# Editing an antibody Fv against Drosophila Lamin-C

The target was the lamin tail domain (LTD) of Lamin-C, a nuclear lamina protein from Drosophila melanogaster. The site lay mostly on beta strands, mixing small hydrophobic side chains with charged ones.

Target sequence: SEYSVNAAAKGDLEIIEADVEGRFIKLHNKGTEEINLTGWQLTRIAGDEELAFKFSRGSKVLGGASVTIWSVDAGTAHDPPNNLVMKKKWPVANSMRSVLANADKEDVASYDRVR

Starting Fv: VH: EVQLVESGGGLVQPGGSLRLSCAASGFTFSDDYMNWVRQAPGKGLEWVGEIQTESKSYTTHYAESVKGRFTISRDDSKNSLYLQMNSLKTEDTAVYYCARLRRGDPGDDRRRRGYAPWGQGTTVTVSS VL: DIVMTQTPLSLSVTPGQPASISCKSSQSLELSISRDKLNWVLQKPGQSPQRLIYEARMLFSGVPDRFSGSGSGTDFTLKISRVEAEDVGVYYCMQDLELPTFGQGTKLEIK

The predicted pose of the binder on its target:
């Protein structure tokens, strides 16, 4: 019944929370500079399932700010730039990985929750 | 649903030849690298070789112990994997499995529900 | 070739107790951030091998949650929090960073 969290980031944008019930994944910009998310991708792997969310043009996160990517049924209003609601649900399983890739397809942050 | 079924094993004398087959179903066979793995009696698993996809020109790789004697091929229209074994040695005695061990698309390991089915294996005995 | 070394090679465990198996690789298995290409495979008596874990810690669907994987780089661990009779068999680590190679196997028995 215990689990571990393993998180890593190469830059200022981190995955700081990935809801175990699949309601959201939350990113935080710990730096002072705005980050342009156009063309970036957040992927959740849960067991054998995978879902990718691609950031649209104009997506951004200001220094010190967070952006949360909500599942369609989470009950949250789509309110860019900080609250983005996608058309699908984040998949859930006992073993889950969330990975953020930049526009060049380089993985730059990750958040694993495993039991 | 996903199945890999090996066949073609048998008893063969040293120096002989044998051809193994693996029939695949329940997944898109042509998207995956395919592998042969063997297990000698009472021993561990040993990778034998792989064949890559059409987009990789069906490139093959072999363990040093079989290189030059074994040839892997595939027929994507029949969802079939083959292992041609020539110049067989007693050390080749093993159960042979076909398997999906690594992805044919770099980002796609995680799509494979039921990923890594192993067949029941087919037994090859090389003996005088 | 990347050499995979398992310890112990044999393990005898009282039912309900934890078990731990180590796997060390001769070079780093890190492909990218959080993607260590290390797999765990179980072969139960008289059966074909089955996959348990990929990328060091990610469980395949249907694998009981008493199994867990940890580690990165060159040092990896498989743990079973409470061993059950059905867990008996030989456990192999296998890398898929490049051409696959297997560890020697660890035989798990119930005592």
């Amino acid at each position: 019944s215990e689990y571990s969290v393993n998180a890593a980031a190469k830059g200022d944008l981190e995955i700081i929370e990935a809801d175990v019930e699949g309601r959201f994944i939350k990113l935080h910009n710990k730096g002072t500079e705005e980050i342009n998310l156009t063309g970036w991708q957040l992927t959740r792997i849960a067991g054998d399932e995978e879902l990718a969310f691609k950031f649209s043009r104009g997506s951004k996160v200001l220094g010190g700010a967070s952006v949360t990517i909500w599942s369609v049924d989470a009950g949250t209003a789509h309110d860019p730039p900080n609250n983005l609601v996608m058309k699908k649900k984040w998949p859930v399983a006992n073993s889950m990985r969330s990975v953020l890739a930049n526009a060049d397809k380089e993985d730059v942050a990750s958040y694993d929750r495993v039991r | 649903e996903v199945q890999l079924v090996e066949s073609g094993g048998g008893l063969v004398q040293p120096g002989g030849s044998l051809r193994l087959s693996c029939a695949a179903s329940g997944f898109t066979f042509s998207d995956d690298y395919m592998n042969w793995v063997r297990q000698a009696p009472g021993k561990g698993l040993e990778w034998v070789g792989e064949i890559q996809t059409e987009s990789k020109s069906y490139t093959t790789h072999y363990a040093e112990s079989v290189k030059g004697r074994f040839t892997i091929s595939r027929d994507d229209s029949k969802n079939s994997l083959y292992l041609q074994m020539n110049s067989l040695k007693t050390e080749d005695t093993a159960v042979y499995y076909c398997a999906r061990l690594r992805r044919g698309d770099p980002g796609d390991d995680r799509r494979r529900r039921g990923y890594a089915p192993w067949g029941q294996g087919t037994t090859v005995t090389v003996s005088s | 070739d990347i050499v995979m070394t398992q310890t112990p090679l044999s393990l005898s465990v009282t039912p309900g107790q934890p078990a731990s198996i180590s796997c060390k690789s001769s070079q780093s298995l890190e492909l990218s951030i959080s993607r260590d290409k290390l797999n765990w495979v179980l072969q139960k008596p008289g059966q074909s091998p089955q996959r348990l874990i990929y990328e060091a810690r990610m469980l395949f669907s249907g694998v009981p949650d008493r199994f867990s994987g940890s580690g990165s780089g060159t040092d990896f661990t498989l743990k079973i929090s409470r061993v059950e009779a059905e867990d008996v068999g030989v456990y192999y680590c296998m890398q898929d960073l490049e051409l696959p190679t297997f560890g020697q196997g660890t035989k798990l028995e119930i005592k």

Numbering is sequential along each chain. Binder residues are marked VH or VL, and unmarked residues belong to the target. All structures and binding effects here are computed estimates that experiments would have to confirm.

At the start, CDR-L1 lay against Ala8 through Lys10, Asp107 and Val108, while CDR-L2 covered Ser95 through Arg97, Asp112 and Val114. Each round began from the best design so far, called the parent.

## Round 1: VH Arg113 to Lys, VL Ile33 to Arg, VL Glu55 to Tyr

These edits gave a large predicted loss. In the parent, VH Arg113 (CDR-H3) touched Asp48, VL Ile33 (CDR-L1) rested on a patch around Ala8 and Val108, and VL Glu55 (CDR-L2) paired with Arg97. The variant could not be placed reliably, but charging that patch and removing a salt bridge were plausible costs.

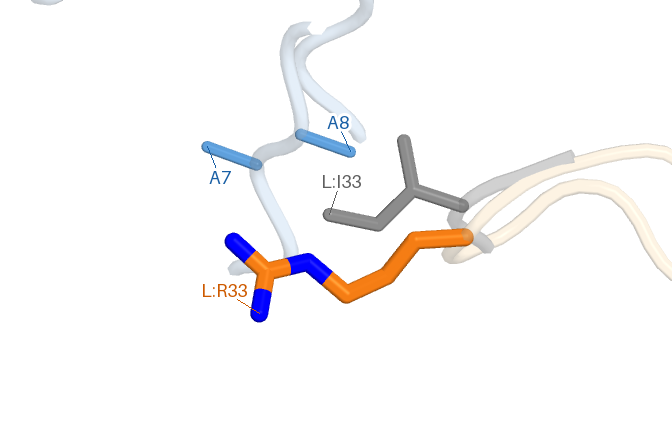
VL Ile33 to Arg near Ala7 and Ala8, with the parent overlaid on the new pose (old side chain gray, new orange, target blue). Dashes in these pictures mark polar contacts in a single prediction; the description keeps to bonds found in a majority of the models.

## Round 2: VH Gly114 to Arg, VL Ile33 to His, VL Ser34 to Lys

A loss was predicted. VL Ser34 in CDR-L1 had hydrogen bonded to Ser110 and Arg97, while VH Gly114 in CDR-H3 had no stable contact. With no dependable pose, crowding in CDR-L1 was only a guess.

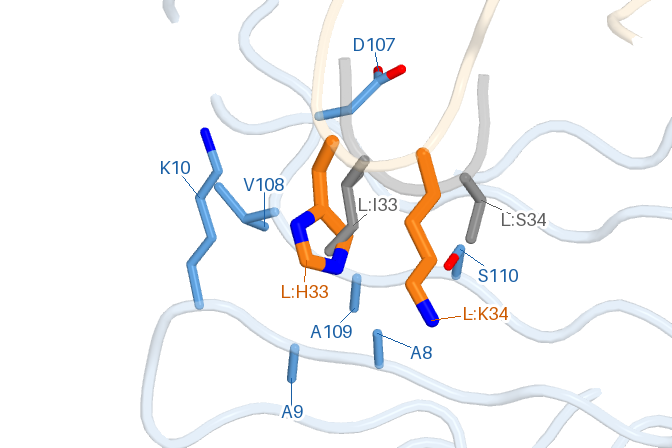
VL Ile33 to His and VL Ser34 to Lys near Ala8, Val108 and Ser110.

## Round 3: VH Arg113 to Gln, VL Ser32 to Lys, VL Ile33 to Leu

The prediction was a probable loss. Lysine removed the CDR-L1 hydroxyl that had bonded to Asp107, but the new pose was too uncertain to establish a cause.

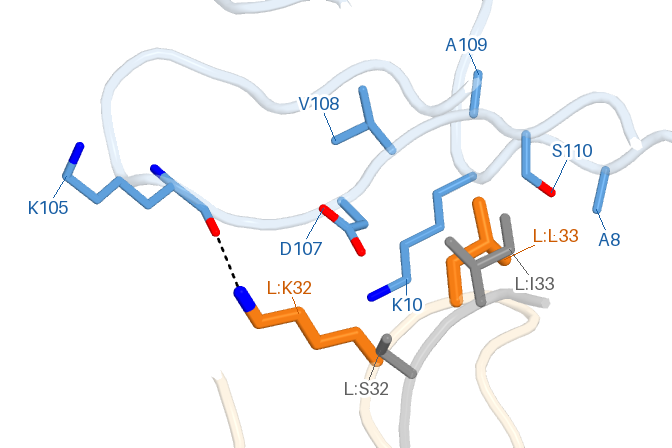
VL Ile33 to Leu and VL Ser32 to Lys near Lys10, Asp107 and Val108.

## Round 4: VH Gly107 to Pro, VH Arg112 to Asn, VL Ser34 to Asn

This set brought a predicted gain and became the parent. VL Asn34 kept serine's hydrogen bonds, added one to the Asn6 backbone and packed against Ser110. Neither CDR-H3 position held a stable contact before or after, although those edits could have helped through loop shape.

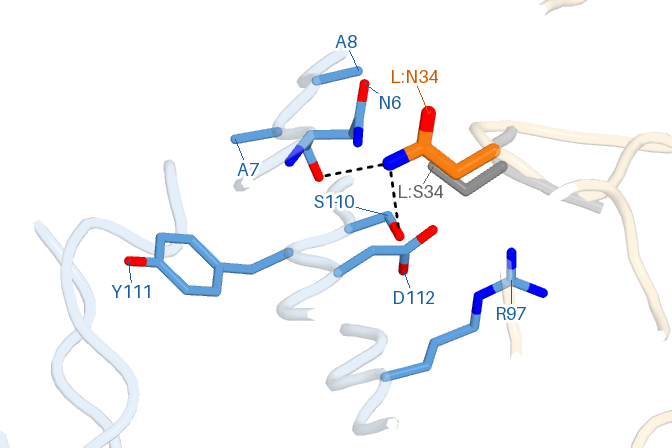
VL Ser34 to Asn among Asn6, Arg97 and Ser110.

## Round 5: VH Arg113 to Asn

This edit was predicted to be a likely loss. The shorter side chain no longer reached Asp48, and VL Ser32 lost its bond to Asp107. A new salt bridge from VH Arg111 to Asp107 apparently did not compensate.

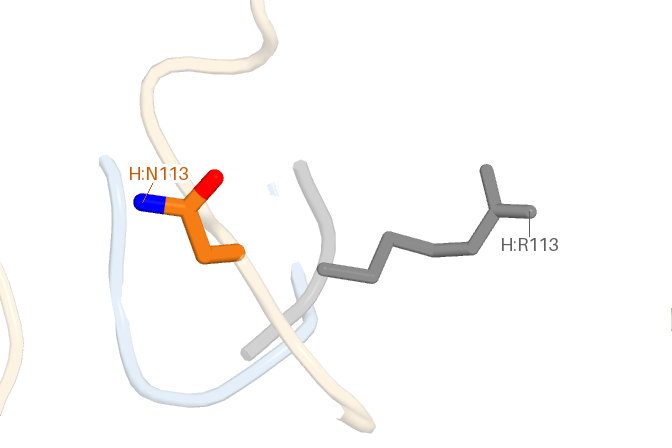
VH Arg113 to Asn, with the parent overlaid on the new pose and no target residue close enough to draw.

## Round 6: VL Asn34 to Gly

A large predicted gain followed, and glycine was carried forward. It gave up Asn6 and Ser110, keeping only its backbone hydrogen bond to Arg97. Elsewhere, some contacts lapsed, but the backbone of VL Arg57 (CDR-L2) bonded to Ser95 and framework VL Asp65 engaged Asn94. Glycine's size or flexibility may have let VL settle more favorably.

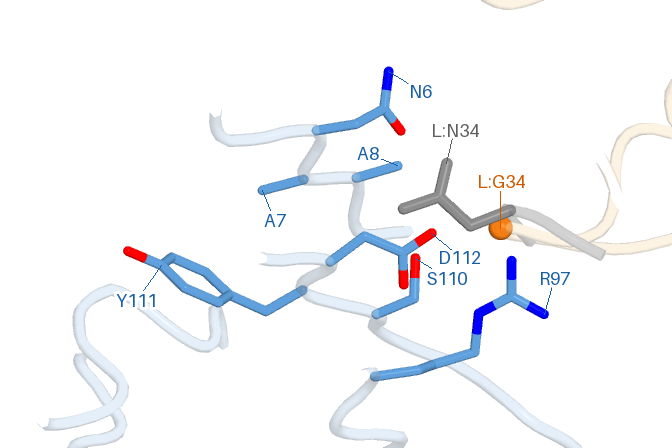
VL Asn34 to Gly beside Asn6, Arg97 and Ser110.

## Round 7: VH Arg110 to Tyr, VL Leu59 to Gln, VL Phe60 to His

Together these produced a predicted gain, and all were kept. In CDR-H3, VH Tyr110 traded arginine's salt bridge with Asp107 for packing on Val99 while retaining Ile45, a sensible surface for an aromatic ring. In CDR-L2, VL Gln59 took over the backbone bond to Ser95 from VL Arg57, and VL His60 made no lasting contact. No edit could be credited alone.

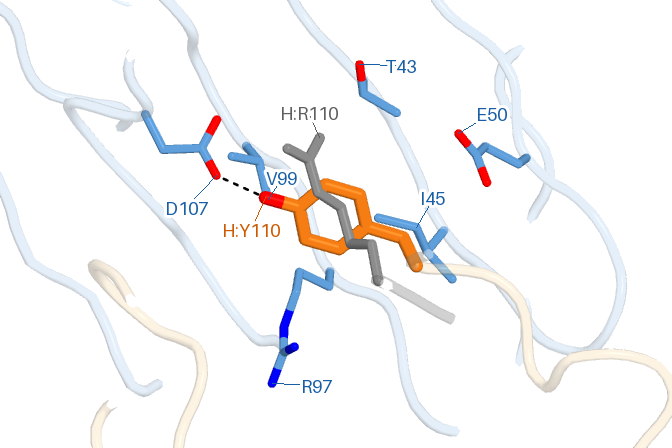
VH Arg110 to Tyr near Ile45, Val99 and Asp107.

## Round 8: VH Tyr33 to Asp, VH Asp109 to Gly, VL Arg57 to Leu

The result was a large predicted loss. VL Arg57 had touched Asn6 and formed a salt bridge with Asp112. Leucine lay against Asp112 and Val114 without pairing the charge, which may have outweighed a new backbone bond between VH Gly109 (CDR-H3) and Ala52. VH position 33 (CDR-H1) stayed off the interface.

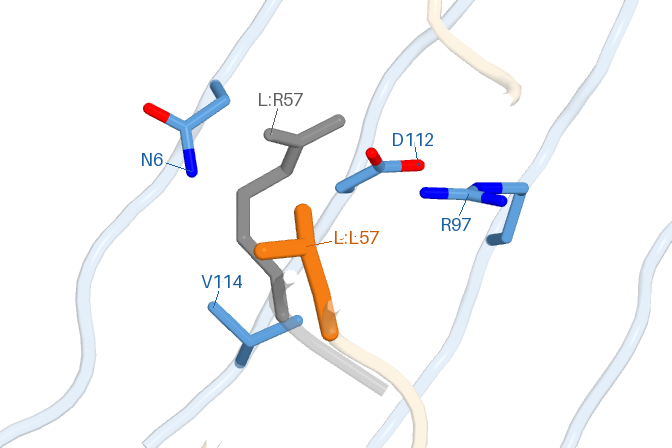
VL Arg57 to Leu near Asn6, Asp112 and Val114.

## Round 9: VH Asp109 to Gly, VL Gly34 to Asn, VL Arg57 to Leu

Predicted binding suffered a large loss. VL Asn34 regained its Ser110 bond but reversed the favorable edit of round 6. VL Leu57 touched only Val114, so the missing salt bridge probably added to the cost.

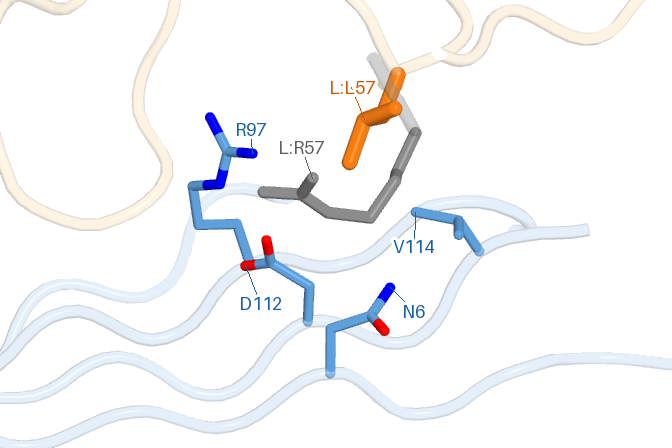
VL Arg57 to Leu beside Arg97, Asp112 and Val114.

## Round 10: VH Asp109 to Gly, VL Leu31 to Lys, VL Arg57 to Leu

This combination gave a predicted loss. VL Leu57 merely grazed the target, VL Gln59 lost Ser95, and VL position 31 (CDR-L1) remained without a partner. Because VL Leu57 always came with VH Gly109, their effects could not be separated.

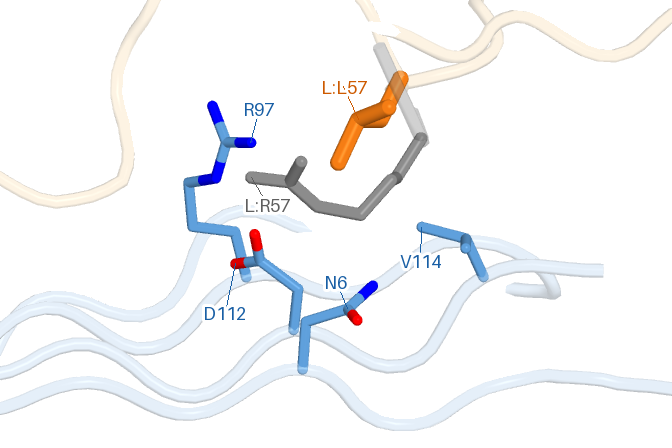
VL Arg57 to Leu among Asn6, Arg97 and Asp112.

## Round 11: VH Tyr110 to Ile, VL Ile33 to Leu, VL Glu55 to Gln

A large loss was predicted. Both hydrophobic replacements retained most of the old packing, whereas VL Gln55 lost the salt bridge and backbone bond to Arg97. Neutralizing that glutamate was the likeliest cause, though it was not tested alone.

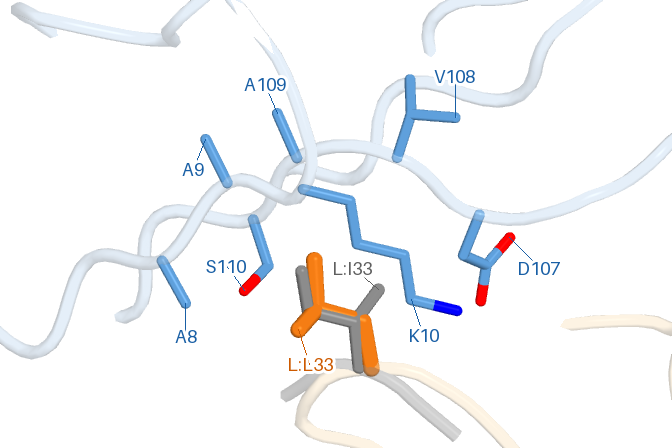
VL Ile33 to Leu against Ala8, Ala9, Lys10 and Val108.

## Round 12: VH Ala116 to Asp

Predicted binding was essentially unchanged, so the parent stayed. Neither side chain at this CDR-H3 position engaged the target, and new contacts elsewhere, including VH Tyr110 against Glu50, brought no evident benefit.

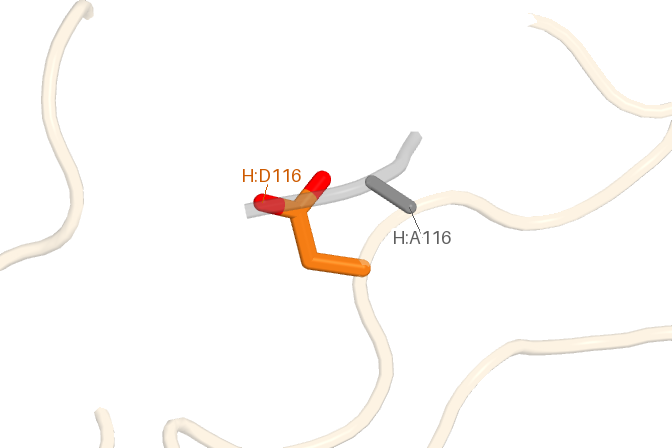
VH Ala116 to Asp, with no target residue near enough to show.

## Round 13: VH Tyr110 to Lys, VL Arg57 to Phe, VL Met58 to Leu

These edits led to a predicted loss. VH Lys110 left Ile45 and Val99 for Leu51, while VL Leu58 (CDR-L2) stayed on Met96 and Arg97. VL Phe57 packed broadly but could not form the Asp112 salt bridge, suggesting that extra packing did not repay the lost interactions.

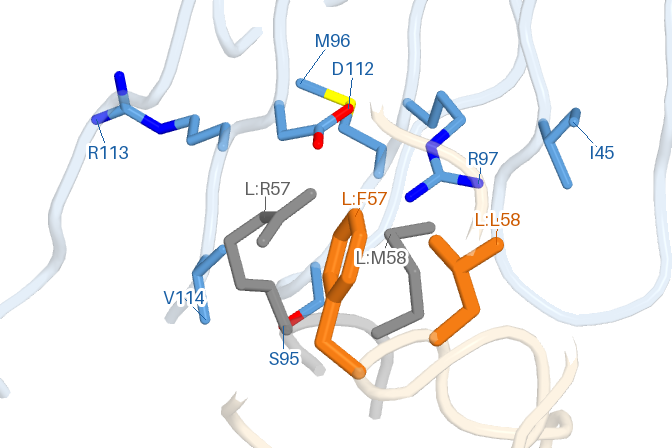
VL Arg57 to Phe and VL Met58 to Leu near Met96, Arg97 and Asp112.

## Round 14: VH Tyr110 to Glu, VL Lys37 to Met, VL Arg57 to Ser

The predicted loss was large. VH Glu110 abandoned the hydrophobic patch, pairing with Lys88 but approaching the like charge of Glu49. VL Ser57 only brushed Asp112, so either edit could have hurt. VL position 37 (CDR-L1) had no stable contact in either form.

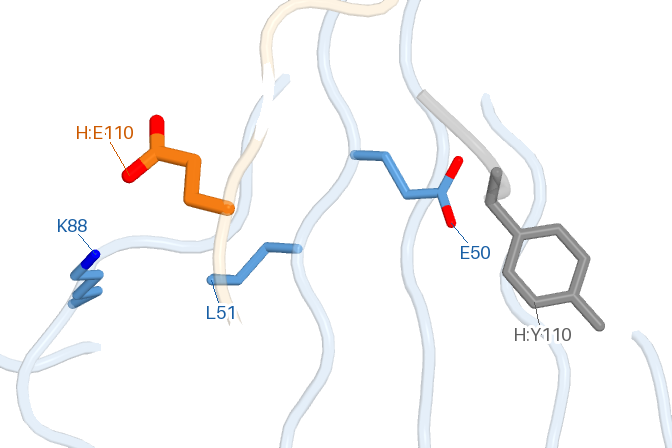
VH Tyr110 to Glu near Glu50, Leu51 and Lys88, with the parent overlaid on the new pose.

## Round 15: VH Tyr115 to Arg, VL Arg57 to Ser, VL Glu98 to Thr

This set came out as a predicted loss. VH Arg115 (CDR-H3) newly reached Asp48 and VL Ser57 hydrogen bonded to Arg97, while VL Thr98 (CDR-L3) stayed clear. The vanished Asp112 salt bridge and the loss of VH Tyr110's contact with Ile45 may have mattered more.

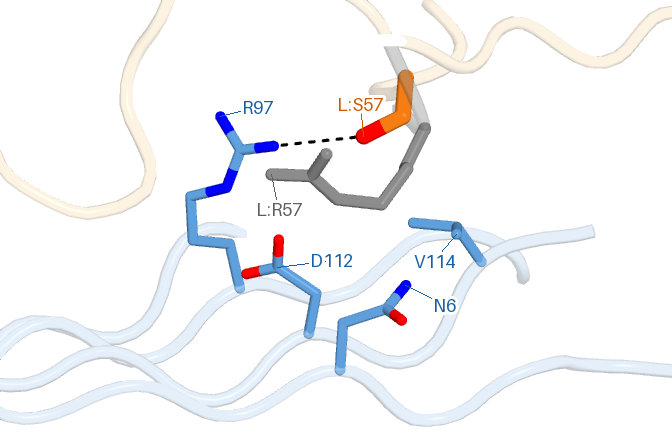
VL Arg57 to Ser beside Arg97, Asp112 and Val114.

## Round 16: VL Gly34 to Gln

On its own, this edit caused a predicted loss. Glutamine added hydrogen bonds to Asn6 and Ser110, but VL Glu55 lost its backbone bond to Arg97, VL Arg57 left Asn6, and VH Tyr110 left Ile45. As in round 6, a side chain here seemed to compromise the wider fit.

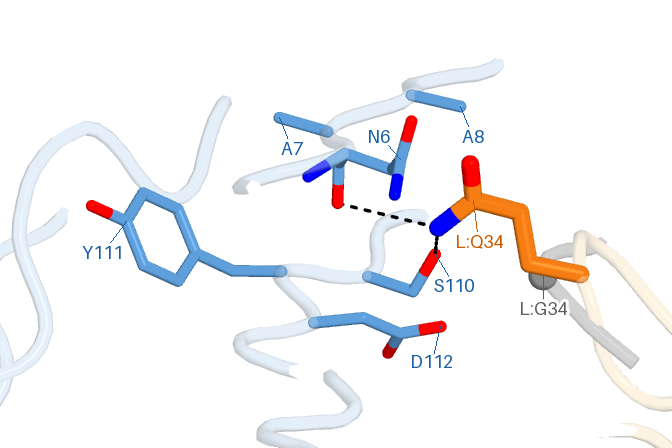
VL Gly34 to Gln near Asn6, Ala8 and Ser110.

## The resulting design and what the predictions favored

The round 7 design was best overall, a large predicted gain over the start. It carried VH Gly107 to Pro, VH Arg110 to Tyr, VH Arg112 to Asn, VL Ser34 to Gly, VL Leu59 to Gln and VL Phe60 to His.

Final Fv: VH: EVQLVESGGGLVQPGGSLRLSCAASGFTFSDDYMNWVRQAPGKGLEWVGEIQTESKSYTTHYAESVKGRFTISRDDSKNSLYLQMNSLKTEDTAVYYCARLRRGDPPDDYRNRGYAPWGQGTTVTVSS VL: DIVMTQTPLSLSVTPGQPASISCKSSQSLELSIGRDKLNWVLQKPGQSPQRLIYEARMQHSGVPDRFSGSGSGTDFTLKISRVEAEDVGVYYCMQDLELPTFGQGTKLEIK

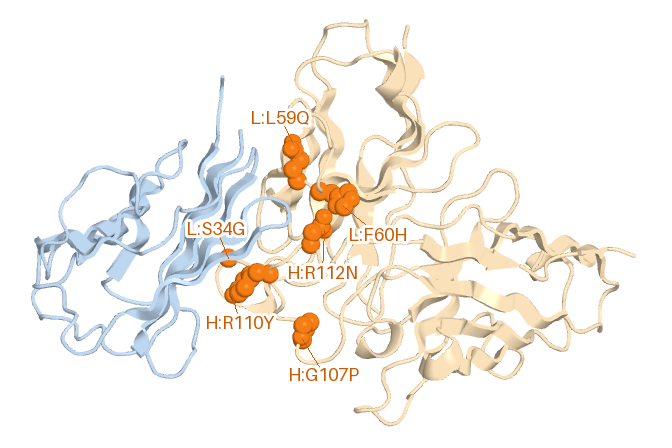
The final complex, with the target pale blue, the binder pale orange and side chains changed from the start as orange spheres.

The predictions favored complementary charges in CDR-L2, with acidic VL Glu55 facing Arg97 and basic VL Arg57 facing Asp112. Around these sat hydrophobic or aromatic side chains: VL Ile33 on Ala8 and Val108, VL Met58 on Met96, and VH Tyr110 on Ile45 and Val99. VL Gln59 and VL Asp65 added hydrogen bonds to Ser95 and Asn94. Most of these preferences were inferred from grouped edits, whereas single edits supported glycine at VL position 34.

The changes to avoid were neutralizing either salt bridge, putting charge at VL position 33 or VH position 110, and adding bulk at VL position 34, even when it offered extra hydrogen bonds.